# Nanobody recognition of a PqqD family protein

The target is an HPr-rel-A system PqqD family protein from Pseudomonadota.

Target sequence: MRYRAAAPDTLLRRELDMLVAVFHRSSGITHLLASPAPEILETLAAGPLDRDELLARLGEAFELGDGGADALAARLDELVVAGLVEAEPIGAA

Starting nanobody sequence: EVQLVESGGGLVQPGRSLTLSCAASGFTLDNYFMGWYRQAPGKQRELVAAIQGGGTFYADSVKGRFTISRDNAKNSIYLQMNSLRPEDTALYYCALAISGSIFSVQGVGLYWGQGTQVTVSS

Predicted complex (target, then binder):
């Protein structure tokens, strides 16, 4: 499964101290994001990644602790449900 | 079952203060995103303040006057409301997202309390 951030032109972003506000134009919903959600979106902004690649990139920038893969999967699921991230099958032949 | 119970509302004069409390029960709150909303008669429900970890958010209309805080030992959040104005009159709701990282401002997927009335009048 490969993940990509929602198209940049569908997101309006504002920094708020330790939170980030994101307006998602497609859904009309404003989300307040706490770490690591903003960092996931920033990392995916450079292009789609699978979960292992994303975990490696985030591990370079953040301490994810034990169970980081499971925590990342949960955060990705929340972002997909919110429409801020899209999940794609890898290698559809 | 998750239950959120607000308290601390009342009738106060302009310029006075109130502290609202929201106690959670039904399961232990971990580090979940929580907030306070209000709804004045004839208006849409609006987010007033939200808190997660060390991060807070305040609506522009309440910045500098309201402070949100959290006490995990008591499974509670609070809203300190100073310098109250008549336009702060509303039913105030506690809200909880079952997420540590995302809070949807329009209220999608949130759990709600029953509300506590705050009336600011001369």
């Amino acid at each position: 499964m490969r993940y990509r951030a929602a198209a940049p032109d569908t997101l309006l972003r504002r920094e708020l101290d330790m939170l980030v506000a994101v307006f998602h134009r497609s859904s009309g919903i404003t989300h307040l994001l706490a770490s690591p959600a903003p960092e996931i979106l920033e990392t995916l902004a450079a292009g789609p990644l699978d979960r292992d690649e994303l975990l490696a990139r985030l591990g370079e920038a953040f301490e994810l602790g034990d169970g980081g893969a499971d925590a990342l999967a949960a955060r990705l699921d929340e972002l997909v449900v919110a429409g801020l991230v899209e999940a794609e099958p890898i290698g559809a032949a | 079952e998750v239950q959120l119970v607000e308290s601390g509302g009342g009738l106060v004069q302009p310029g006075r203060s109130l502290t609202l409390s929201c106690a959670a029960s039904g399961f232990t709150l971990d580090n979940y995103f929580m907030g306070w909303y209000r709804q004045a008669p004839g208006k849409q429900r609006e987010l007033v303040a939200a808190i997660q970890g060390g991060g807070t958010f305040y609506a522009d209309s309440v910045k500098g006057r309201f402070t949100i805080s959290r006490d995990n030992a008591k499974n509670s959040i609070y809203l300190q409301m100073n310098s109250l104005r008549p336009e702060d009159t509303a039913l105030y709701y506690c809200a909880l997202a079952i997420s540590g990282s995302i809070f949807s401002v329009q209220g999608v997927g949130l759990y709600w309390g029953q509300g506590t009335q705050v009336t600011v009048s001369s």

The site on the target spans strand residues Leu16, Leu19 and Gly28 to Leu33, loop residues Met18, Ala34 and Ser35, and helical residues Ala37, Arg75, Glu78, Leu79 and Ala82. In the starting design, the nanobody's CDR3 loop forms backbone hydrogen bonds with target Thr30, Leu32 and Ala34 and also reaches Glu78, while CDR1 and CDR2 lie against the strand leucines.

All structures and binding effects described here are computed, and none has been measured. Numbering is sequential along each chain and follows no antibody scheme. Every substitution is in the nanobody, and each variant is built from and compared with the current lead, initially the starting design.

## CDR3 along the target strand, with CDR1 and CDR2

The Gln106Tyr substitution in CDR3 makes predicted binding much weaker. In the current lead, Gln106 hydrogen-bonds to the backbone of target Gly28 and Thr30 and rests against Ile29. The variant cannot be placed reliably on the target. A rigid aromatic ring may fit poorly where a flexible side chain approaches the target backbone.

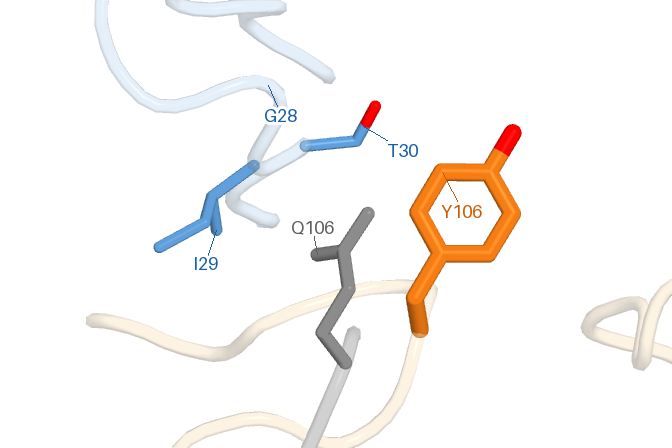
Gln106Tyr beside target Gly28, Ile29 and Thr30, with the old side chain in gray, the new one in orange and target residues in blue. In every panel, a dashed line is a polar contact in that particular model; only those that persist from model to model count as bonds in the text.

With Ser104Asn and Gln106Thr together, predicted affinity falls steeply. Ser104 of CDR3 originally hydrogen-bonds to target His31, so two polar contacts are altered at once, one by a larger residue and one by a shorter, branched one. No dependable complex emerges, and their contributions cannot be separated.

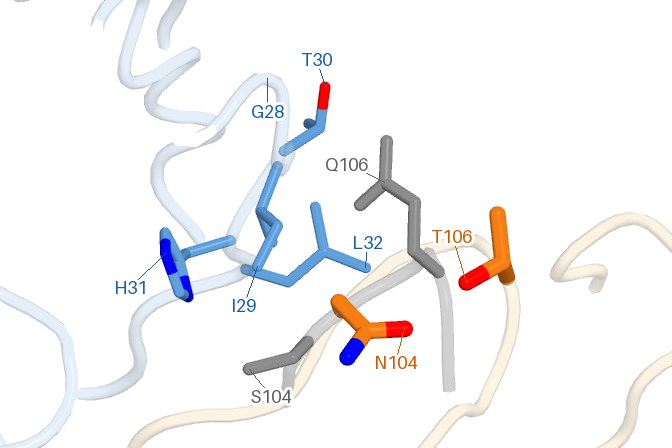
Ser104Asn and Gln106Thr along target residues Gly28 to Leu32.

A variant carrying Phe33Tyr and Gln106Asp greatly underperforms in silico. Phe33 of CDR1 contacts target Leu19, Leu32 and Leu33, a nonpolar setting that may not suit an added hydroxyl. Aspartate makes position 106 shorter and negatively charged. The binding mode is uncertain, and either change could be responsible.

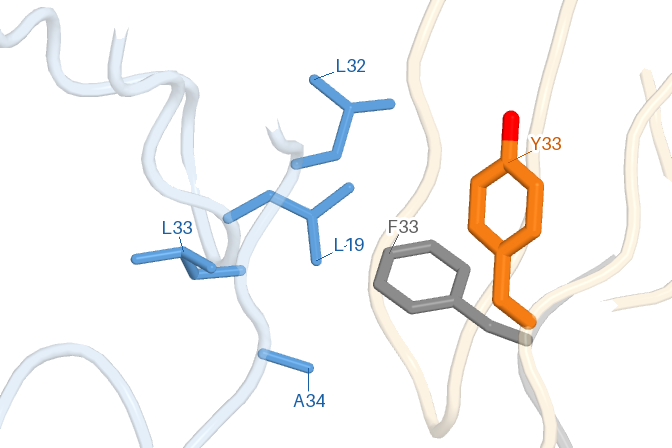
Phe33Tyr near target Leu19, Leu32, Leu33 and Ala34, with the variant overlaid on the earlier design's pose.

Phe33Ile combined with Gln106Trp has a strongly negative predicted effect. The pair removes an aromatic ring from the target's leucine patch and introduces a large one beside its Gly28 to Thr30 segment. Poor tolerance of bulk at 106 would agree with the tyrosine result, although there is no trustworthy structure to support this reading.

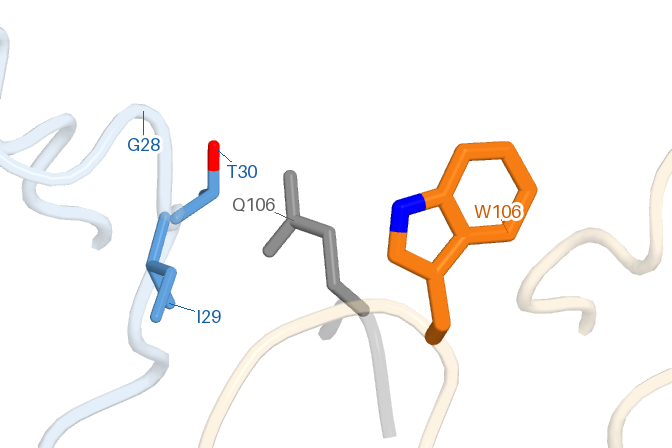
Gln106Trp near target Gly28, Ile29 and Thr30, with the variant overlaid on the earlier design's pose.

When Thr56Ile in CDR2 accompanies Phe103Ile in CDR3, predicted binding is improved. Ile103 retains both the backbone hydrogen bond and the packing that phenylalanine has with target Leu32. Position 56 stays peripheral, grazing target Leu16 and Leu19 before and only Leu19 afterwards. These contacts do not explain the gain. Both substitutions pass into the current lead.

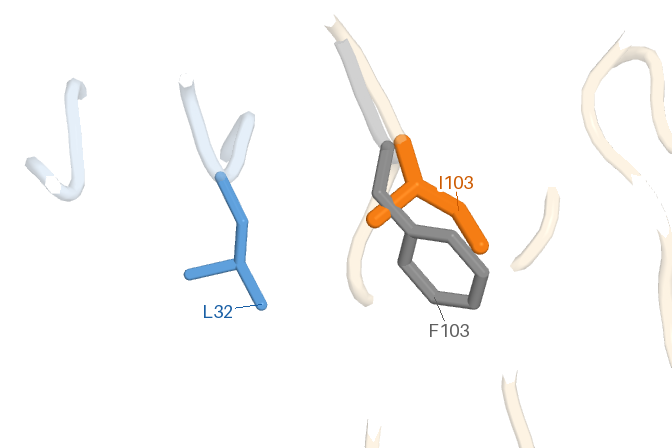
Phe103Ile against target Leu32.

## CDR2 and the surface around target Met18

Gly54Ile and Gly55Tyr, both in CDR2, raise predicted affinity. The glycines scarcely reach the target, whereas Ile54 meets its Met18 and Tyr55 covers its Met18, Leu19 and Ala34. The added nonpolar contact plausibly outweighs losses elsewhere, as nanobody Phe33 leaves target Leu19 and Leu32 and nanobody Gln52 leaves Ala34. Both substitutions are carried forward.

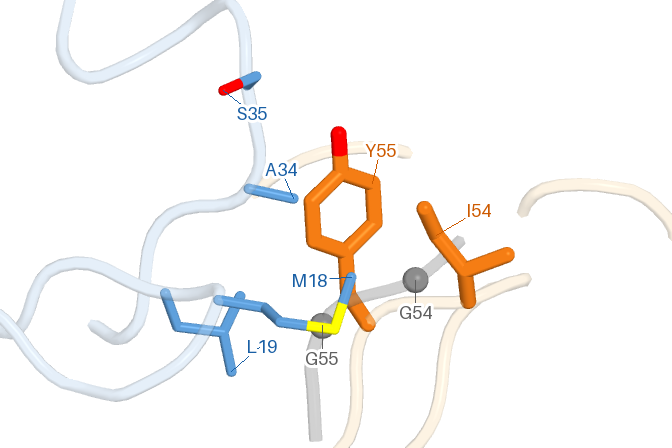
Gly54Ile and Gly55Tyr beside target Met18, Leu19, Ala34 and Ser35.

With Ile54Thr and Tyr55Trp, predicted binding is sharply reduced. The variant has no reliable bound arrangement. Threonine offers less nonpolar surface to target Met18, and tryptophan may be too large for the space tyrosine occupies, but neither effect is isolated.

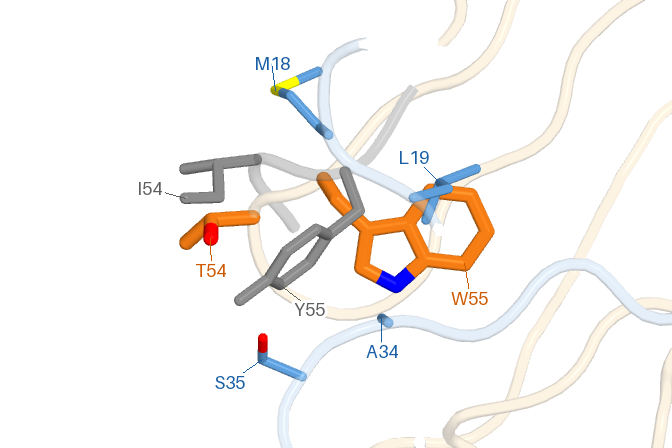
Ile54Thr and Tyr55Trp beside target Met18, Leu19, Ala34 and Ser35.

The pairing of Tyr55Asn with Val105Phe underperforms in silico. Asn55 keeps contact with target Leu19 but loses Met18 and Ala34. In CDR3, Phe105 preserves valine's backbone bond to target Thr30 and its packing against Thr30 and Leu32, while nanobody Ser101 loses a backbone bond to target Glu78. Reduced coverage at 55 is a plausible cause, though bulk at 105 may contribute.

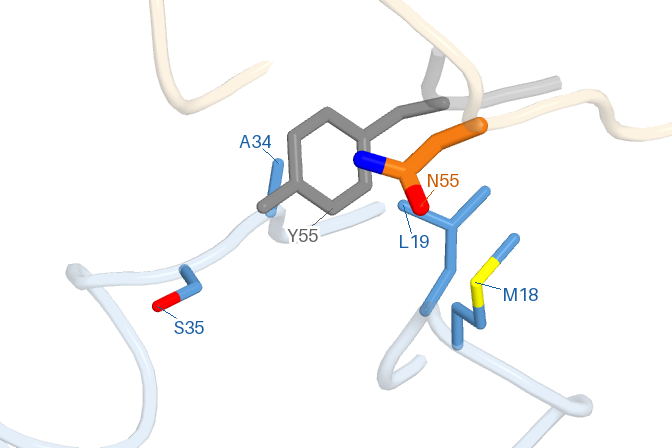
Tyr55Asn with target Met18, Leu19, Ala34 and Ser35.

Tyr55Phe together with Gly100Tyr leaves predicted binding essentially unchanged. Phe55 covers the same target residues as tyrosine, suggesting that the ring matters more than its hydroxyl. In CDR3, Tyr100 keeps glycine's backbone bond to target Glu78 and adds contact with Arg75. Nanobody Phe33 and Leu47 also gain contact with target Leu19 and Leu32, respectively, without net benefit. Neither substitution is retained.

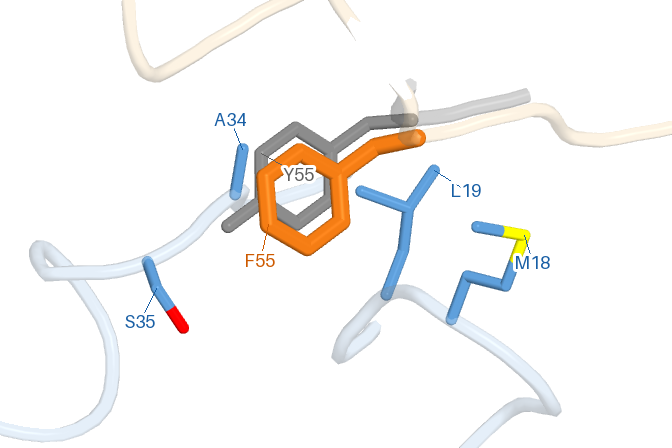
Tyr55Phe with target Met18, Leu19, Ala34 and Ser35.

## Side chains around target Leu32

For Ile103Val with Ser104Asp, the predicted effect is strongly negative. Valine shortens the side chain lying against target Leu32. Aspartate introduces a charge where Ser104 now only brushes target Ile29, Thr30 and His31. Either could be costly, and the modelled complex is too uncertain to distinguish them.

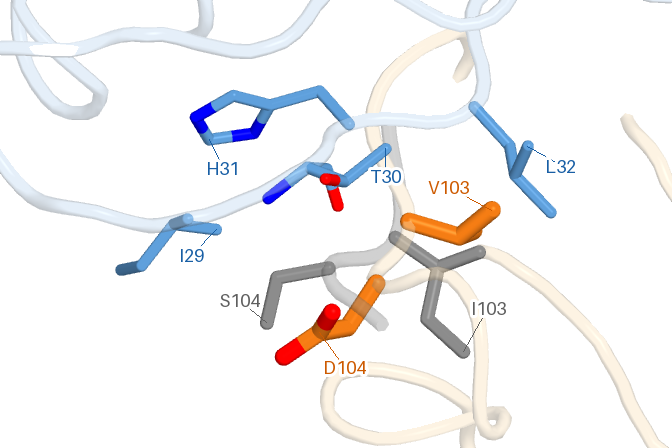
Ile103Val and Ser104Asp along target Ile29 to Leu32.

Ile103Ser alone makes predicted binding far weaker, and no credible complex results. Serine could in principle keep the backbone bond to target Leu32, so the loss probably reflects a small polar group replacing isoleucine's hydrophobic surface.

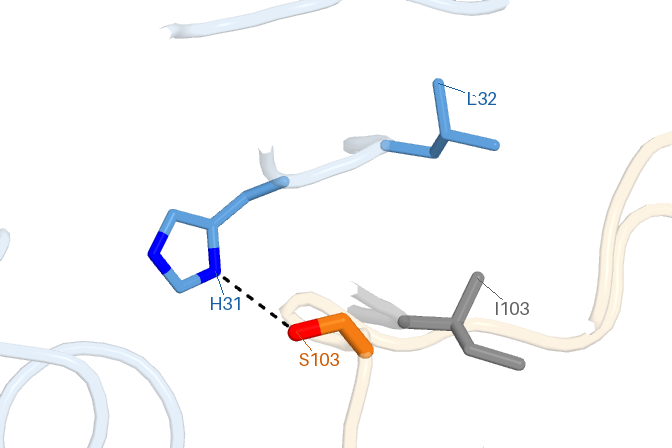
Ile103Ser beside target His31 and Leu32.

Ile103Phe, which restores the starting residue, lowers predicted affinity steeply. Both residues bond to the backbone of target Leu32 and pack against it, so the contacts alone give no explanation. Isoleucine may simply fit better than a broad, flat ring. This isolated reversal suggests that position 103 contributes to the earlier gain shared with Thr56Ile.

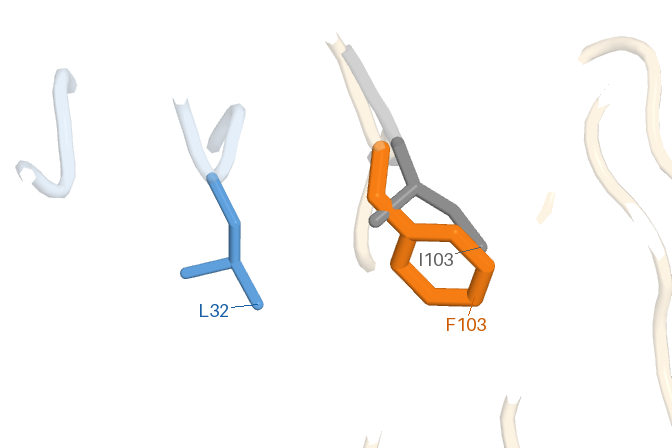
Ile103Phe against target Leu32.

A variant with Phe57Tyr and Val105Ile performs about as well as the current lead in silico. Position 57 in CDR2 still lies against target Leu16 and Leu32. Position 105 keeps its backbone bond to target Thr30 and its contact with Thr30 and Leu32. These conservative changes appear tolerated together, but are not carried forward.

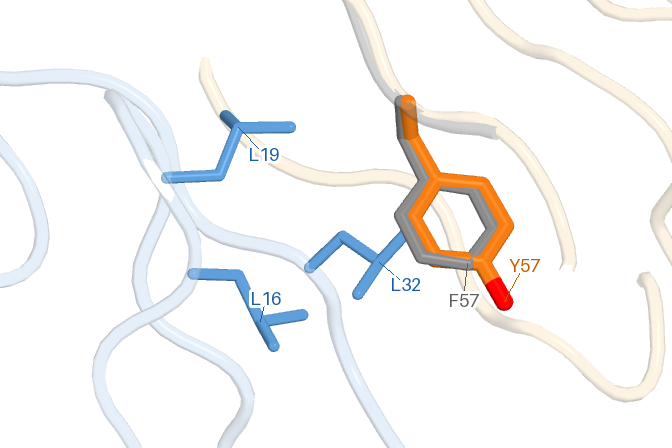
Phe57Tyr among target Leu16, Leu19 and Leu32.

## The helix at target Glu78 and the flanking contacts

Ser99Val and Ser101Gln in CDR3 greatly reduce predicted binding. Both serines hydrogen-bond to target Glu78. Val99 instead packs against target Glu78 and Val81, while Gln101 keeps its backbone bond to Ala34 but exchanges its Glu78 bonds for contact with Arg75. The new packing apparently cannot compensate for depriving a carboxylate of its hydrogen-bond donors.

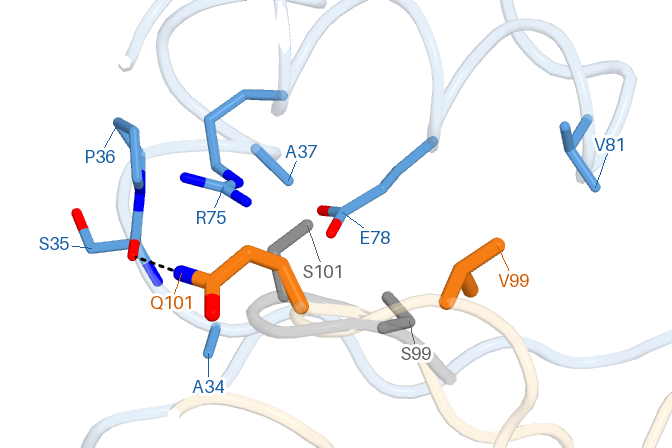
Ser99Val and Ser101Gln near target Ala34, Arg75, Glu78 and Val81.

With Tyr55Leu and Val105Thr, predicted affinity drops markedly. Leu55 reaches target Met18 and Ala34 but not Leu19. Thr105 adds a hydrogen bond to the backbone of target Thr30 but loses Leu32. Nearby, nanobody Ser104 regains its bond to target His31, Gln106 loses its bond to target Thr30, and Val108 leaves target Ile29. Diminished hydrophobic contact may outweigh the new bonds, though neither substitution can be singled out.

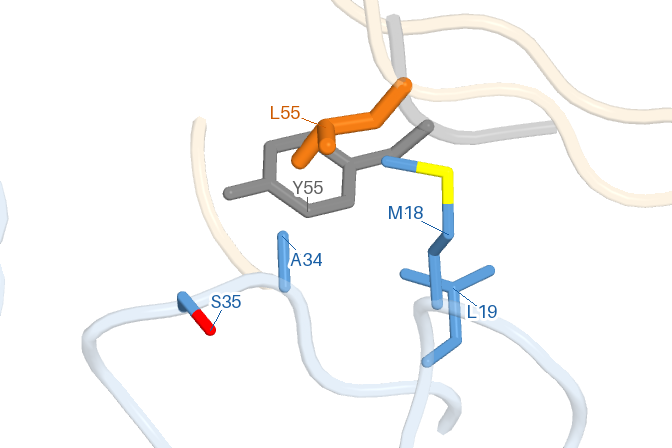
Tyr55Leu with target Met18, Leu19, Ala34 and Ser35.

The Gly100Arg variant outperforms the current lead in silico. Arg100 maintains the backbone bond to target Glu78 and adds packing against Arg75, despite bringing two positive charges close together. Arginines can stack, and the nearby glutamate may soften their repulsion. Contact with Arg75 may not be the whole explanation, since the Tyr100 variant makes it without a net gain. Arg100 is carried forward.

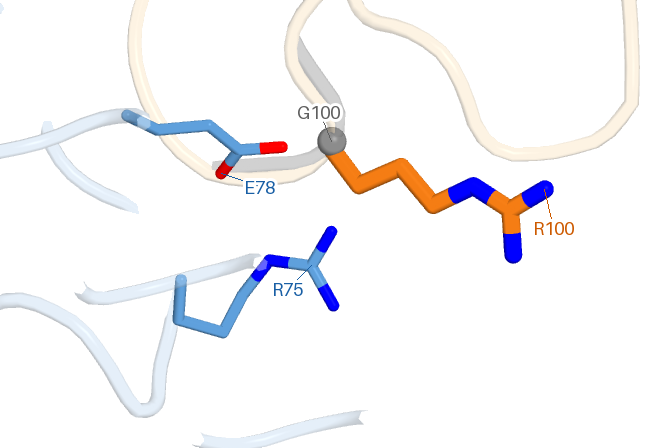
Gly100Arg beside target Arg75 and Glu78.

After Ile54Gly and Gln106Asp, predicted binding is about the same. Gly54 gives up nearly all contact with target Met18. Asp106 bonds to the backbone of target Thr30 but loses Gly28 and Ile29. New contacts from nanobody Phe33 to target Leu19 and from Leu47 to target Leu32 may compensate. Glutamine at 106 is thus replaceable in this setting, although the current lead stays as it is.

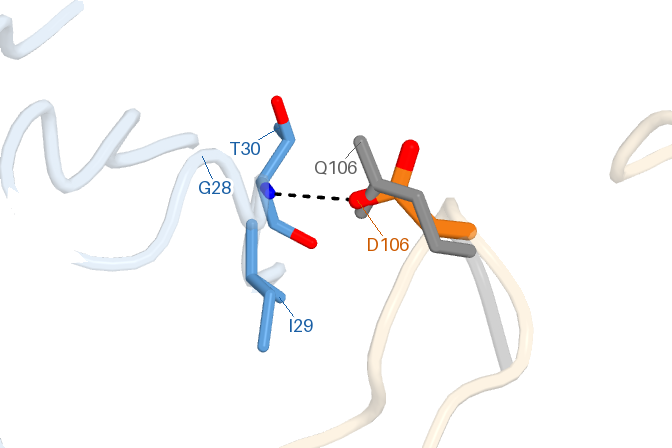
Gln106Asp beside target Gly28, Ile29 and Thr30.

Ile102Gln in CDR3 has a large negative predicted effect. Ile102 sits between the target's strand and helix, touching His31, Leu33, Glu78 and Leu79, of which glutamine retains only Leu33. The nanobody shifts, separating its Ile54 from target Met18 and its Tyr55 from target Ala34. A polar amide seems ill suited to this largely hydrophobic recess.

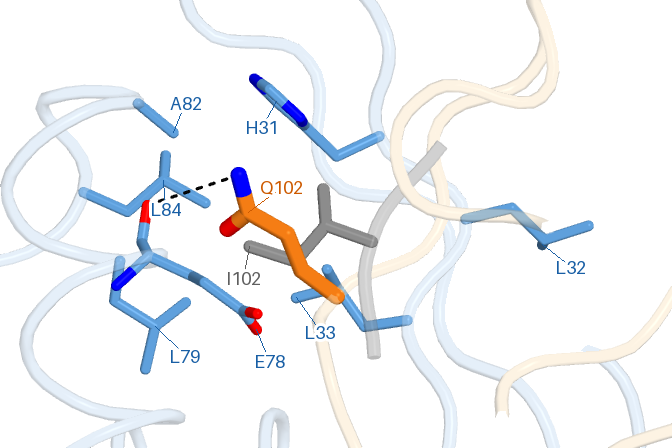
Ile102Gln among target His31, Leu33, Glu78, Leu79 and their neighbours.

## The interface as a whole

The best design overall carries Gly54Ile, Gly55Tyr, Thr56Ile, Gly100Arg and Phe103Ile. Its predicted binding is far stronger than that of the starting design, and its interface is modelled with confidence.

Final sequence: EVQLVESGGGLVQPGRSLTLSCAASGFTLDNYFMGWYRQAPGKQRELVAAIQGIYIFYADSVKGRFTISRDNAKNSIYLQMNSLRPEDTALYYCALAISRSIISVQGVGLYWGQGTQVTVSS

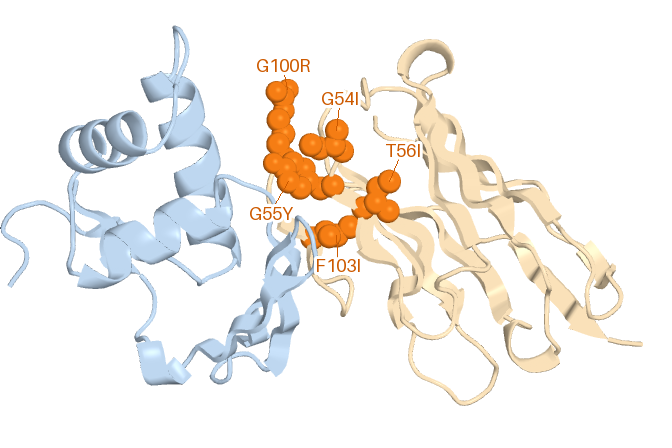
The whole final complex, with the target in pale blue, the nanobody in pale orange and side chains that differ from the start as orange spheres.

The predictions favor a CDR3 whose backbone pairs with target Thr30, Leu32 and Ala34, supported by well-fitted hydrophobic side chains. Single substitutions give the clearest evidence: isoleucine at 102 between strand and helix, isoleucine at 103 against target Leu32, and arginine at 100 beside target Arg75. Paired substitutions point to small hydrogen-bond donors at 99 and 101 for target Glu78, and to valine or isoleucine at 105. In CDR2, tyrosine or phenylalanine suits position 55 over target Met18, Leu19 and Ala34, and either ring appears acceptable at 57.

The predictions disfavor glutamine at 102, serine or phenylalanine at 103 and, at least in the starting design, a large aromatic residue at 106. More tentatively, they argue against replacing both serines that meet target Glu78, or giving up hydrophobic coverage at 55 and 105, even in exchange for new hydrogen bonds.